Designing a nanobody against a YlxR domain-containing protein

A phenylalanine near the end of the last helix is the landmark of this site on the target, a YlxR domain-containing protein from the Terrabacteria group. The site also includes a short charged helix, strand residues and a loop containing proline and threonine.

The target sequence is: MARKKKIPVRTCLGCQEKQSKRELVRIVRTPESEIKLDPTGKANGRGTYVCPSEDCLEKALKKDKLKKALNTGVSEEEKEKIRTEWDQFQK

The starting nanobody is: QLQLVESGGGLVQAGGSLRLSCTASGSAYRMGWFRQGPGKEREFVAVIRVDDGSTYYVDSVKGRFTISRDNAKNTLYLQMNSLKSEDTAVYYCAAIPSPRGWLFDYWGKGTRVTVSS

Computed backbone of the complex, before any changes:
Amino acid sequence: MARKKKIPVRTCLGCQEKQSKRELVRIVRTPESEIKLDPTGKANGRGTYVCPSEDCLEKALKKDKLKKALNTGVSEEEKEKIRTEWDQFQK
Amino acid sequence: QLQLVESGGGLVQAGGSLRLSCTASGSAYRMGWFRQGPGKEREFVAVIRVDDGSTYYVDSVKGRFTISRDNAKNTLYLQMNSLKSEDTAVYYCAAIPSPRGWLFDYWGKGTRVTVSS
Repeated sequence: MARKKKIPVRTCLGCQEKQSKRELVRIVRTPESEIKLDPTGKANGRGTYVCPSEDCLEKALKKDKLKKALNTGVSEEEKEKIRTEWDQFQK
Repeated sequence: QLQLVESGGGLVQAGGSLRLSCTASGSAYRMGWFRQGPGKEREFVAVIRVDDGSTYYVDSVKGRFTISRDNAKNTLYLQMNSLKSEDTAVYYCAAIPSPRGWLFDYWGKGTRVTVSS
């Protein structure tokens, strides 16, 4: 990795803009196939990042964006679980 | 340079109660508890938003654990009731110091809780 950047950046799945990893919400598919929010940034599994806004969450939940980012199918029930967790953490 | 120091862990019978404390050396926006059981990854337990007291809990502890905070003492608490053997873990205090941060970057060293049957 180039030494010009010390702070990891990630692209928001919703709006496609780059932000510091610390200012993004990570959504992870664990090895046990659970999809959840990861506030530690360290959970095992494939993850993607979303800005902490309702607009970016809803964009990320549309179509196959999560499916492609997490390399697995995501049911409507799993999406609703993510919305619930999101609202609780954002309060 | 936010410092977090946990205390209150120990050995307790199943069905019993413990209260964990975490003293913070500075300001935080969100504070929370995480735990790591034997052979498991660290998992979320509870979080409180400092400015309005809003709380959120993992389903497995709802109704049994209560997160709270004493603003004057800059101290976070976790009241754990109806303890089960599954609650055996090292419990960590964690914090997000800024409203714009989402990731828990500050961690205590943990306090061990062992629930015997």

All structures and binding effects here are model predictions, and experiments might show something different. Residues are numbered sequentially along each chain, not by an antibody scheme. Each trial makes replacements in the running best binder, which at first is the starting nanobody.

What happens when R100D and W102M are made together in CDR3, the binder's third recognition loop?

Prediction: The pair is harmful. Beforehand, R100 forms a salt bridge with target E23, while W102 makes a backbone hydrogen bond with target R22 and lies against L24, V25, F89 and Q90. The variant cannot be placed reliably on the target. Charge repulsion or the loss of the large ring could be responsible.

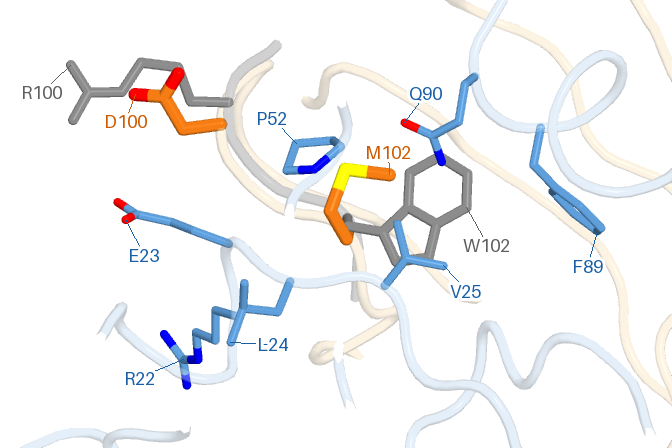
R100D and W102M near target R22, E23, L24, V25 and F89, with old side chains gray, new ones orange and target residues blue. Throughout, dashed lines are the polar contacts of just the one model drawn; some don't hold up in repeat predictions, and the text doesn't count them.

How does the design respond to F104L, further along CDR3?

Prediction: This replacement is harmful. F104 rests on target P39, and their backbones share a hydrogen bond. With leucine, no dependable binding arrangement emerges. Leucine has the same backbone groups, so the loss probably involves the aromatic ring, a good partner for proline.

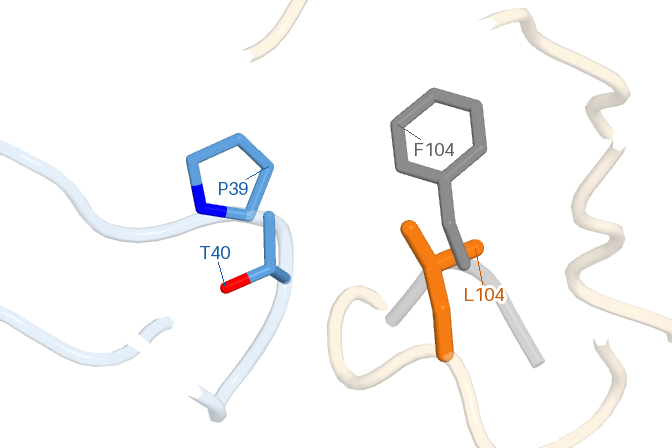
F104L beside target P39 and T40.

What comes of combining R49D, in CDR2, with W102D?

Prediction: Together they are harmful. R49 touches the target's last residue, K91, and hydrogen-bonds to its backbone, while W102 covers target L24 and V25. With both aspartates, the modelled complex is uncertain. Aspartate can replace neither arginine's hydrogen-bond donors nor tryptophan's nonpolar surface, so either change could matter.

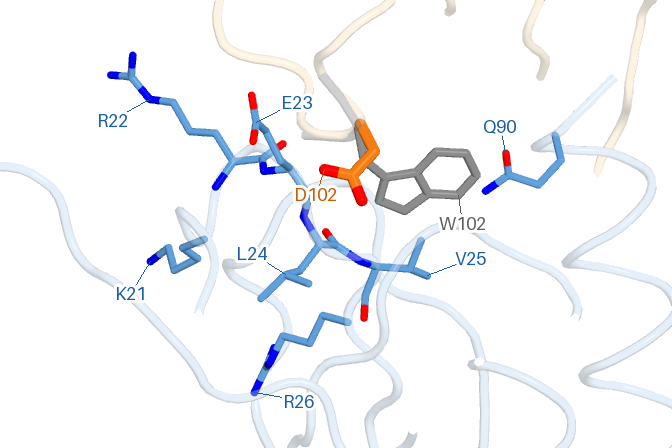
W102D laid onto the earlier design's pose, near target R22, E23, L24 and V25.

What does R49S do on its own?

Prediction: It is harmful. The arginine's hold on target K91 gives way to a complex too uncertain to interpret. Serine is probably too short to reach that backbone, and it lacks a positive charge to complement the carboxylate at the chain's end.

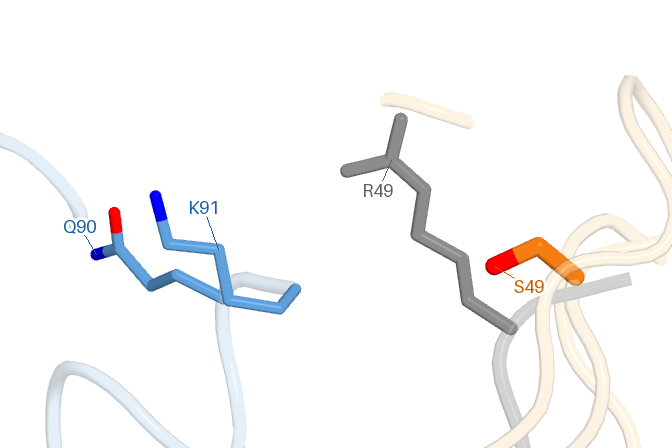
R49S next to target Q90 and K91.

How does R30K, in CDR1, fare?

Prediction: The replacement is helpful and enters the running best. Arginine only grazes target F89 and Q90, whereas lysine hydrogen-bonds to the F89 backbone. Binder W102 also gains contact with target D38 and loses it with Q90. Since the charge is unchanged, the benefit may come from a better-placed donor in this design.

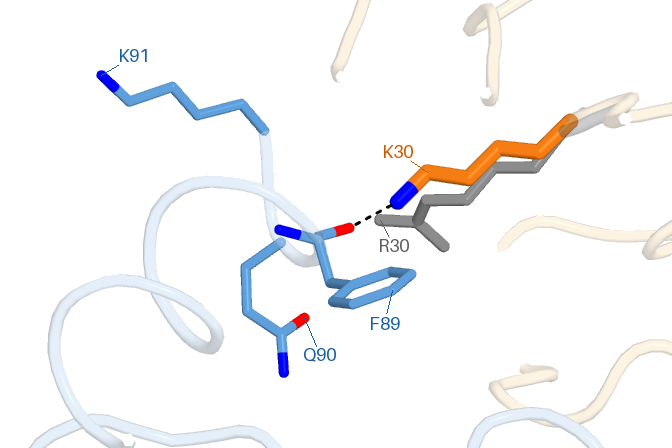
R30K alongside target F89, Q90 and K91.

What is the effect of V50W in CDR2?

Prediction: It is harmless but brings no gain, so valine stays. Neither side chain keeps a lasting contact with the target. Even right beside binder R49, extra bulk seems to find nothing to grip.

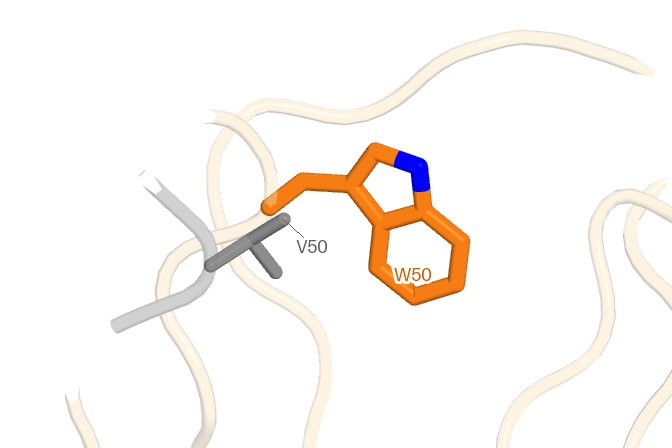
V50W, with no target residue close enough to be drawn.

What follows from R100E?

Prediction: The charge reversal is harmful. R100 lies against target E23 and forms a salt bridge with it, but glutamate hardly meets that residue. Binder L103 also loses contact with target P39. Repulsion between the two acidic side chains is the likely cause.

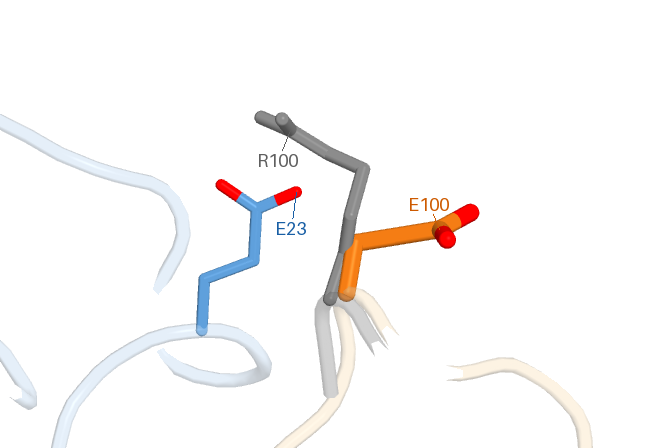
R100E with target E23.

How does D105L, late in CDR3, affect the design?

Prediction: Leucine is harmful here. D105 both touches target R22 and forms a salt bridge with it, while leucine keeps only the touch. A bulky nonpolar group may be a poor neighbour for the arginine's charged tip.

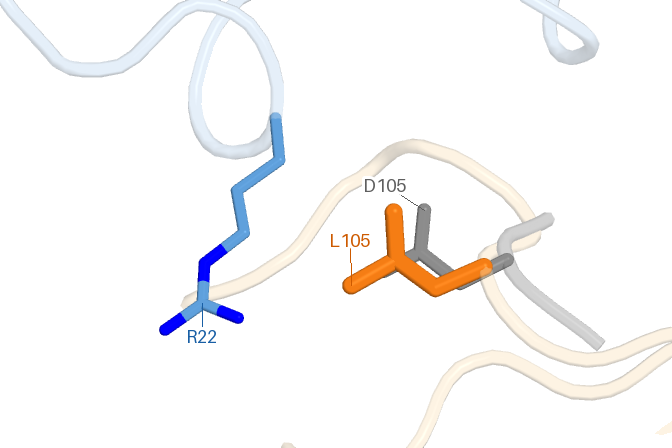
D105L beside target R22.

What happens with W102Q?

Prediction: This change is helpful and is carried forward with K30. In the running best, tryptophan contacts target L24, V25, L37, D38 and P39. Glutamine keeps the backbone hydrogen bond with target R22, settles against E23, L24, V25 and P52, and adds a hydrogen bond to Q90, although binder L103 loses its own backbone bond with target R22. A large ring is evidently not required, and a neutral amide may better suit this partly polar patch.

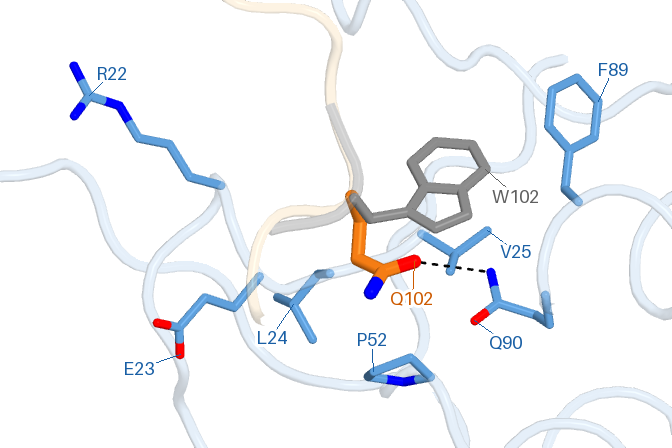
W102Q among target R22, E23, L24, V25, P52 and Q90.

Where does K30Q leave the design?

Prediction: It is very harmful. Lysine donates a hydrogen bond to the backbone of target F89, and with glutamine the binder has no trustworthy placement. Glutamine can also donate hydrogen bonds, which suggests that positive charge or reach matters here.

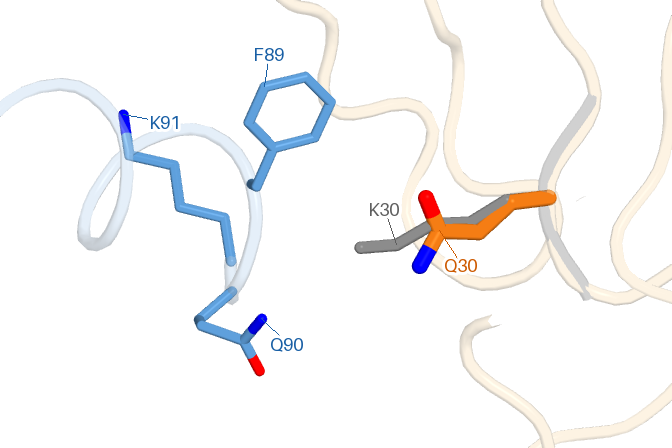
K30Q laid onto the earlier design's pose, near target F89, Q90 and K91.

What if R49Q is paired with Y56D, just beyond CDR2?

Prediction: The combination is strongly harmful. Before the change, R49 bonds to the backbone of target K91, and Y56 leans on target Q88 and F89. Afterwards the docking is unresolved. Both replacements alter residues that hold the target's tail end, and their shares of the damage cannot be separated.

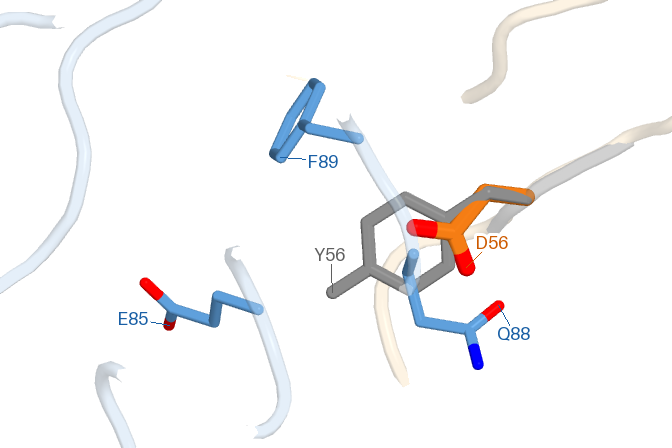
Y56D laid onto the earlier design's pose, by target E85, Q88 and F89.

What does V50W do now that the binder carries Q102?

Prediction: It is again harmless and is not kept. Position 50 stays out of steady contact with either side chain. Elsewhere, binder E41 loses a hydrogen bond to the backbone of target N44, at no evident cost.

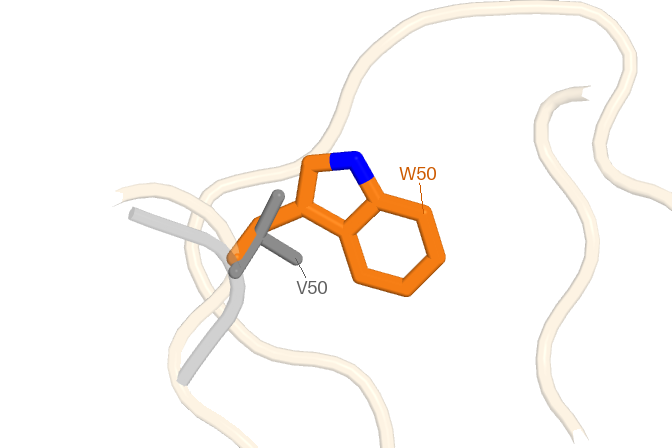
V50W, with no target residue near enough to appear.

How do A28P, in CDR1, and Q102I perform together?

Prediction: They are very harmful. Neither alanine nor proline at 28 engages the target consistently. Isoleucine still touches target E23, V25 and P52, but lacks glutamine's contact with L24 and its hydrogen bonds to R22 and Q90. Binder R100 loses its hold on target E23, and binder L103 leaves target R22. New hydrogen bonds to the target backbone, from Y29 to K91 and from K30 to Q88 and K91, do not compensate. The branched isoleucine may unseat CDR3, though proline could also reshape CDR1.

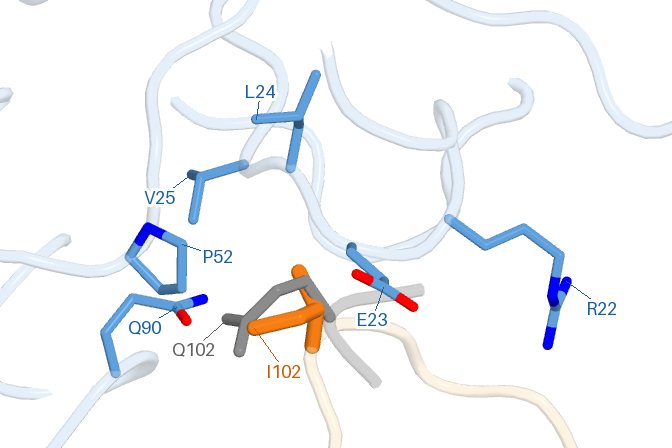
Q102I among target R22, E23, L24, V25, P52 and Q90.

What results from D105G?

Prediction: Glycine is harmless, and the running best keeps aspartate. The salt bridge and packing with target R22 both disappear, with nothing steady in their place. That bridge therefore looks dispensable, at least in this design, and the earlier harm from leucine may reflect what it adds more than what it removes.

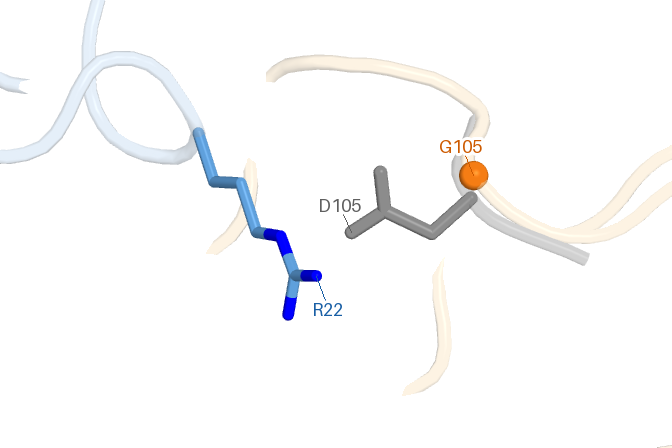
D105G next to target R22.

What do G101L and L103M do together in CDR3?

Prediction: The pair is helpful, and both join the running best. Glycine merely brushes target R22, whereas L101 nestles against it. At 103, methionine keeps leucine's contacts with target K21 and G41, gives up R22 and P39, and reaches Y49. Binder E41 loses its bond to the backbone of target N44. The new side chains may divide this surface more effectively, but neither is tested alone.

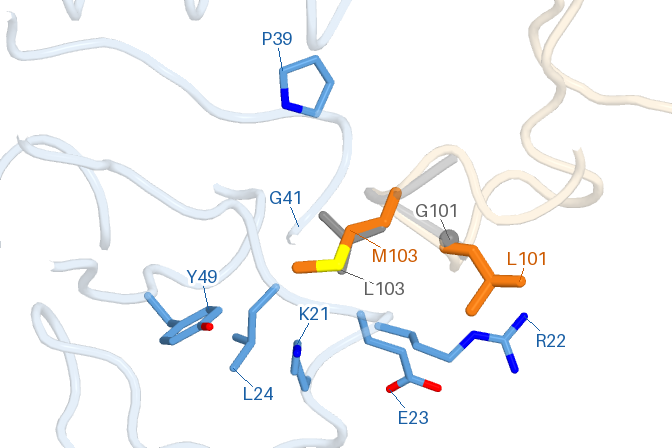
G101L and L103M near target K21, R22, P39, G41 and Y49.

How does the binder take K30S with R49D?

Prediction: These replacements are severely harmful. K30 and R49 hydrogen-bond to the target backbone at F89 and K91 respectively, and the variant yields no credible complex. Both new side chains are short and neither is positive, which plausibly leaves the target's tail poorly held.

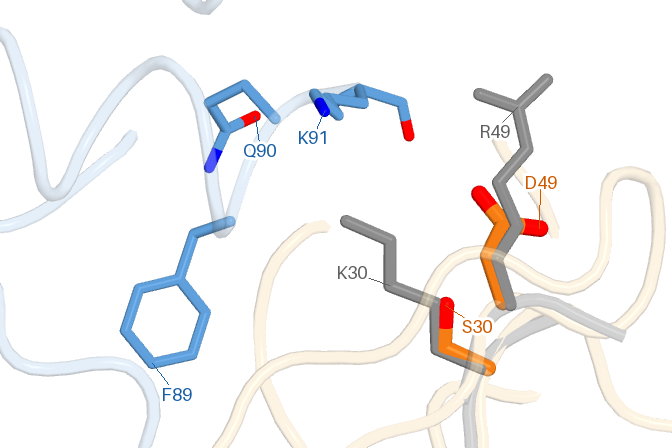
K30S and R49D laid onto the earlier design's pose, beside target F89, Q90 and K91.

What about K30D alone?

Prediction: It is very harmful. Lysine bonds to the backbone of target F89, but with aspartate the binder's position is in doubt. The C-terminal end of a helix exposes carbonyl oxygens, which would be expected to welcome a positive group and repel a negative one.

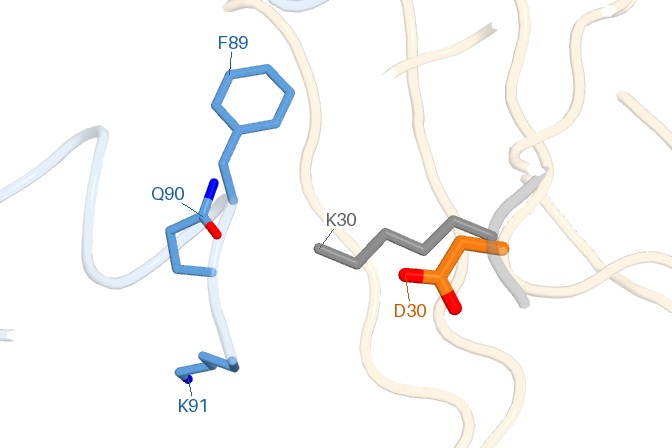
K30D laid onto the earlier design's pose, by target F89, Q90 and K91.

What happens when K30R restores the starting residue?

Prediction: The reversal is harmless, and lysine stays. Arginine now hydrogen-bonds to the backbones of target F89 and Q90, where lysine bonds to F89. Lysine's earlier advantage thus seems to depend on the rest of the interface, and here either long, positive side chain serves.

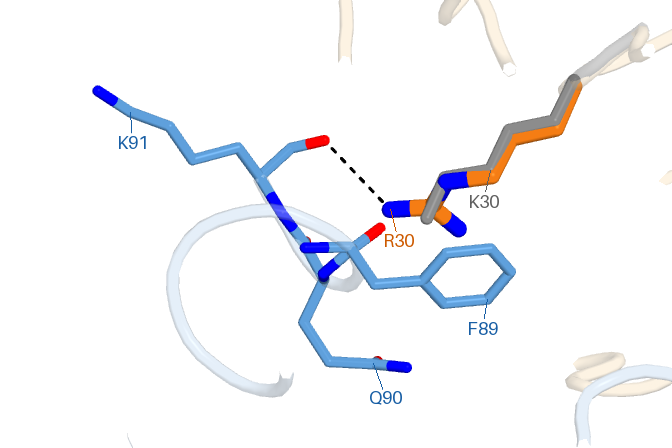
K30R alongside target F89, Q90 and K91.

The best design overall carries R30K, G101L, W102Q and L103M. It is predicted to be far better than the start, and its interface is modelled with confidence.

Its sequence is: QLQLVESGGGLVQAGGSLRLSCTASGSAYKMGWFRQGPGKEREFVAVIRVDDGSTYYVDSVKGRFTISRDNAKNTLYLQMNSLKSEDTAVYYCAAIPSPRLQMFDYWGKGTRVTVSS

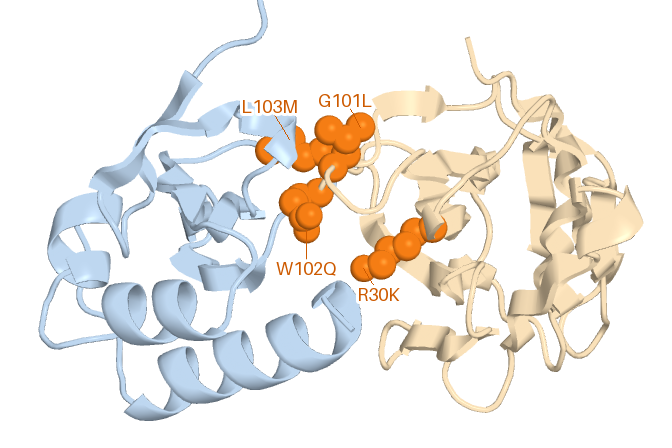
The whole final complex, with the target pale blue, the binder pale orange and the side chains that differ from the start as orange spheres.

The predictions favor a binder that holds the target's tail with long, positive side chains: lysine or arginine at 30 for the F89 backbone, and arginine at 49 for K91. Binder F44 and Y56 add aromatic packing on target F89, while binder F34 and W107 meet target T40, though none of these is tested alone.

In CDR3, they favor arginine at 100 opposite target E23, glutamine at 102 against target L24, V25 and P52 with its backbone bonded to R22, and phenylalanine at 104 on target P39. Leucine at 101 and methionine at 103 are favored as a pair, covering target K21, R22, G41 and Y49. Bulk at 50 offers no predicted gain, and 105 accepts aspartate or glycine. The predictions argue against removing the positive side chains at 30 or 49, putting an acid at 100, and using leucine at 104 or 105.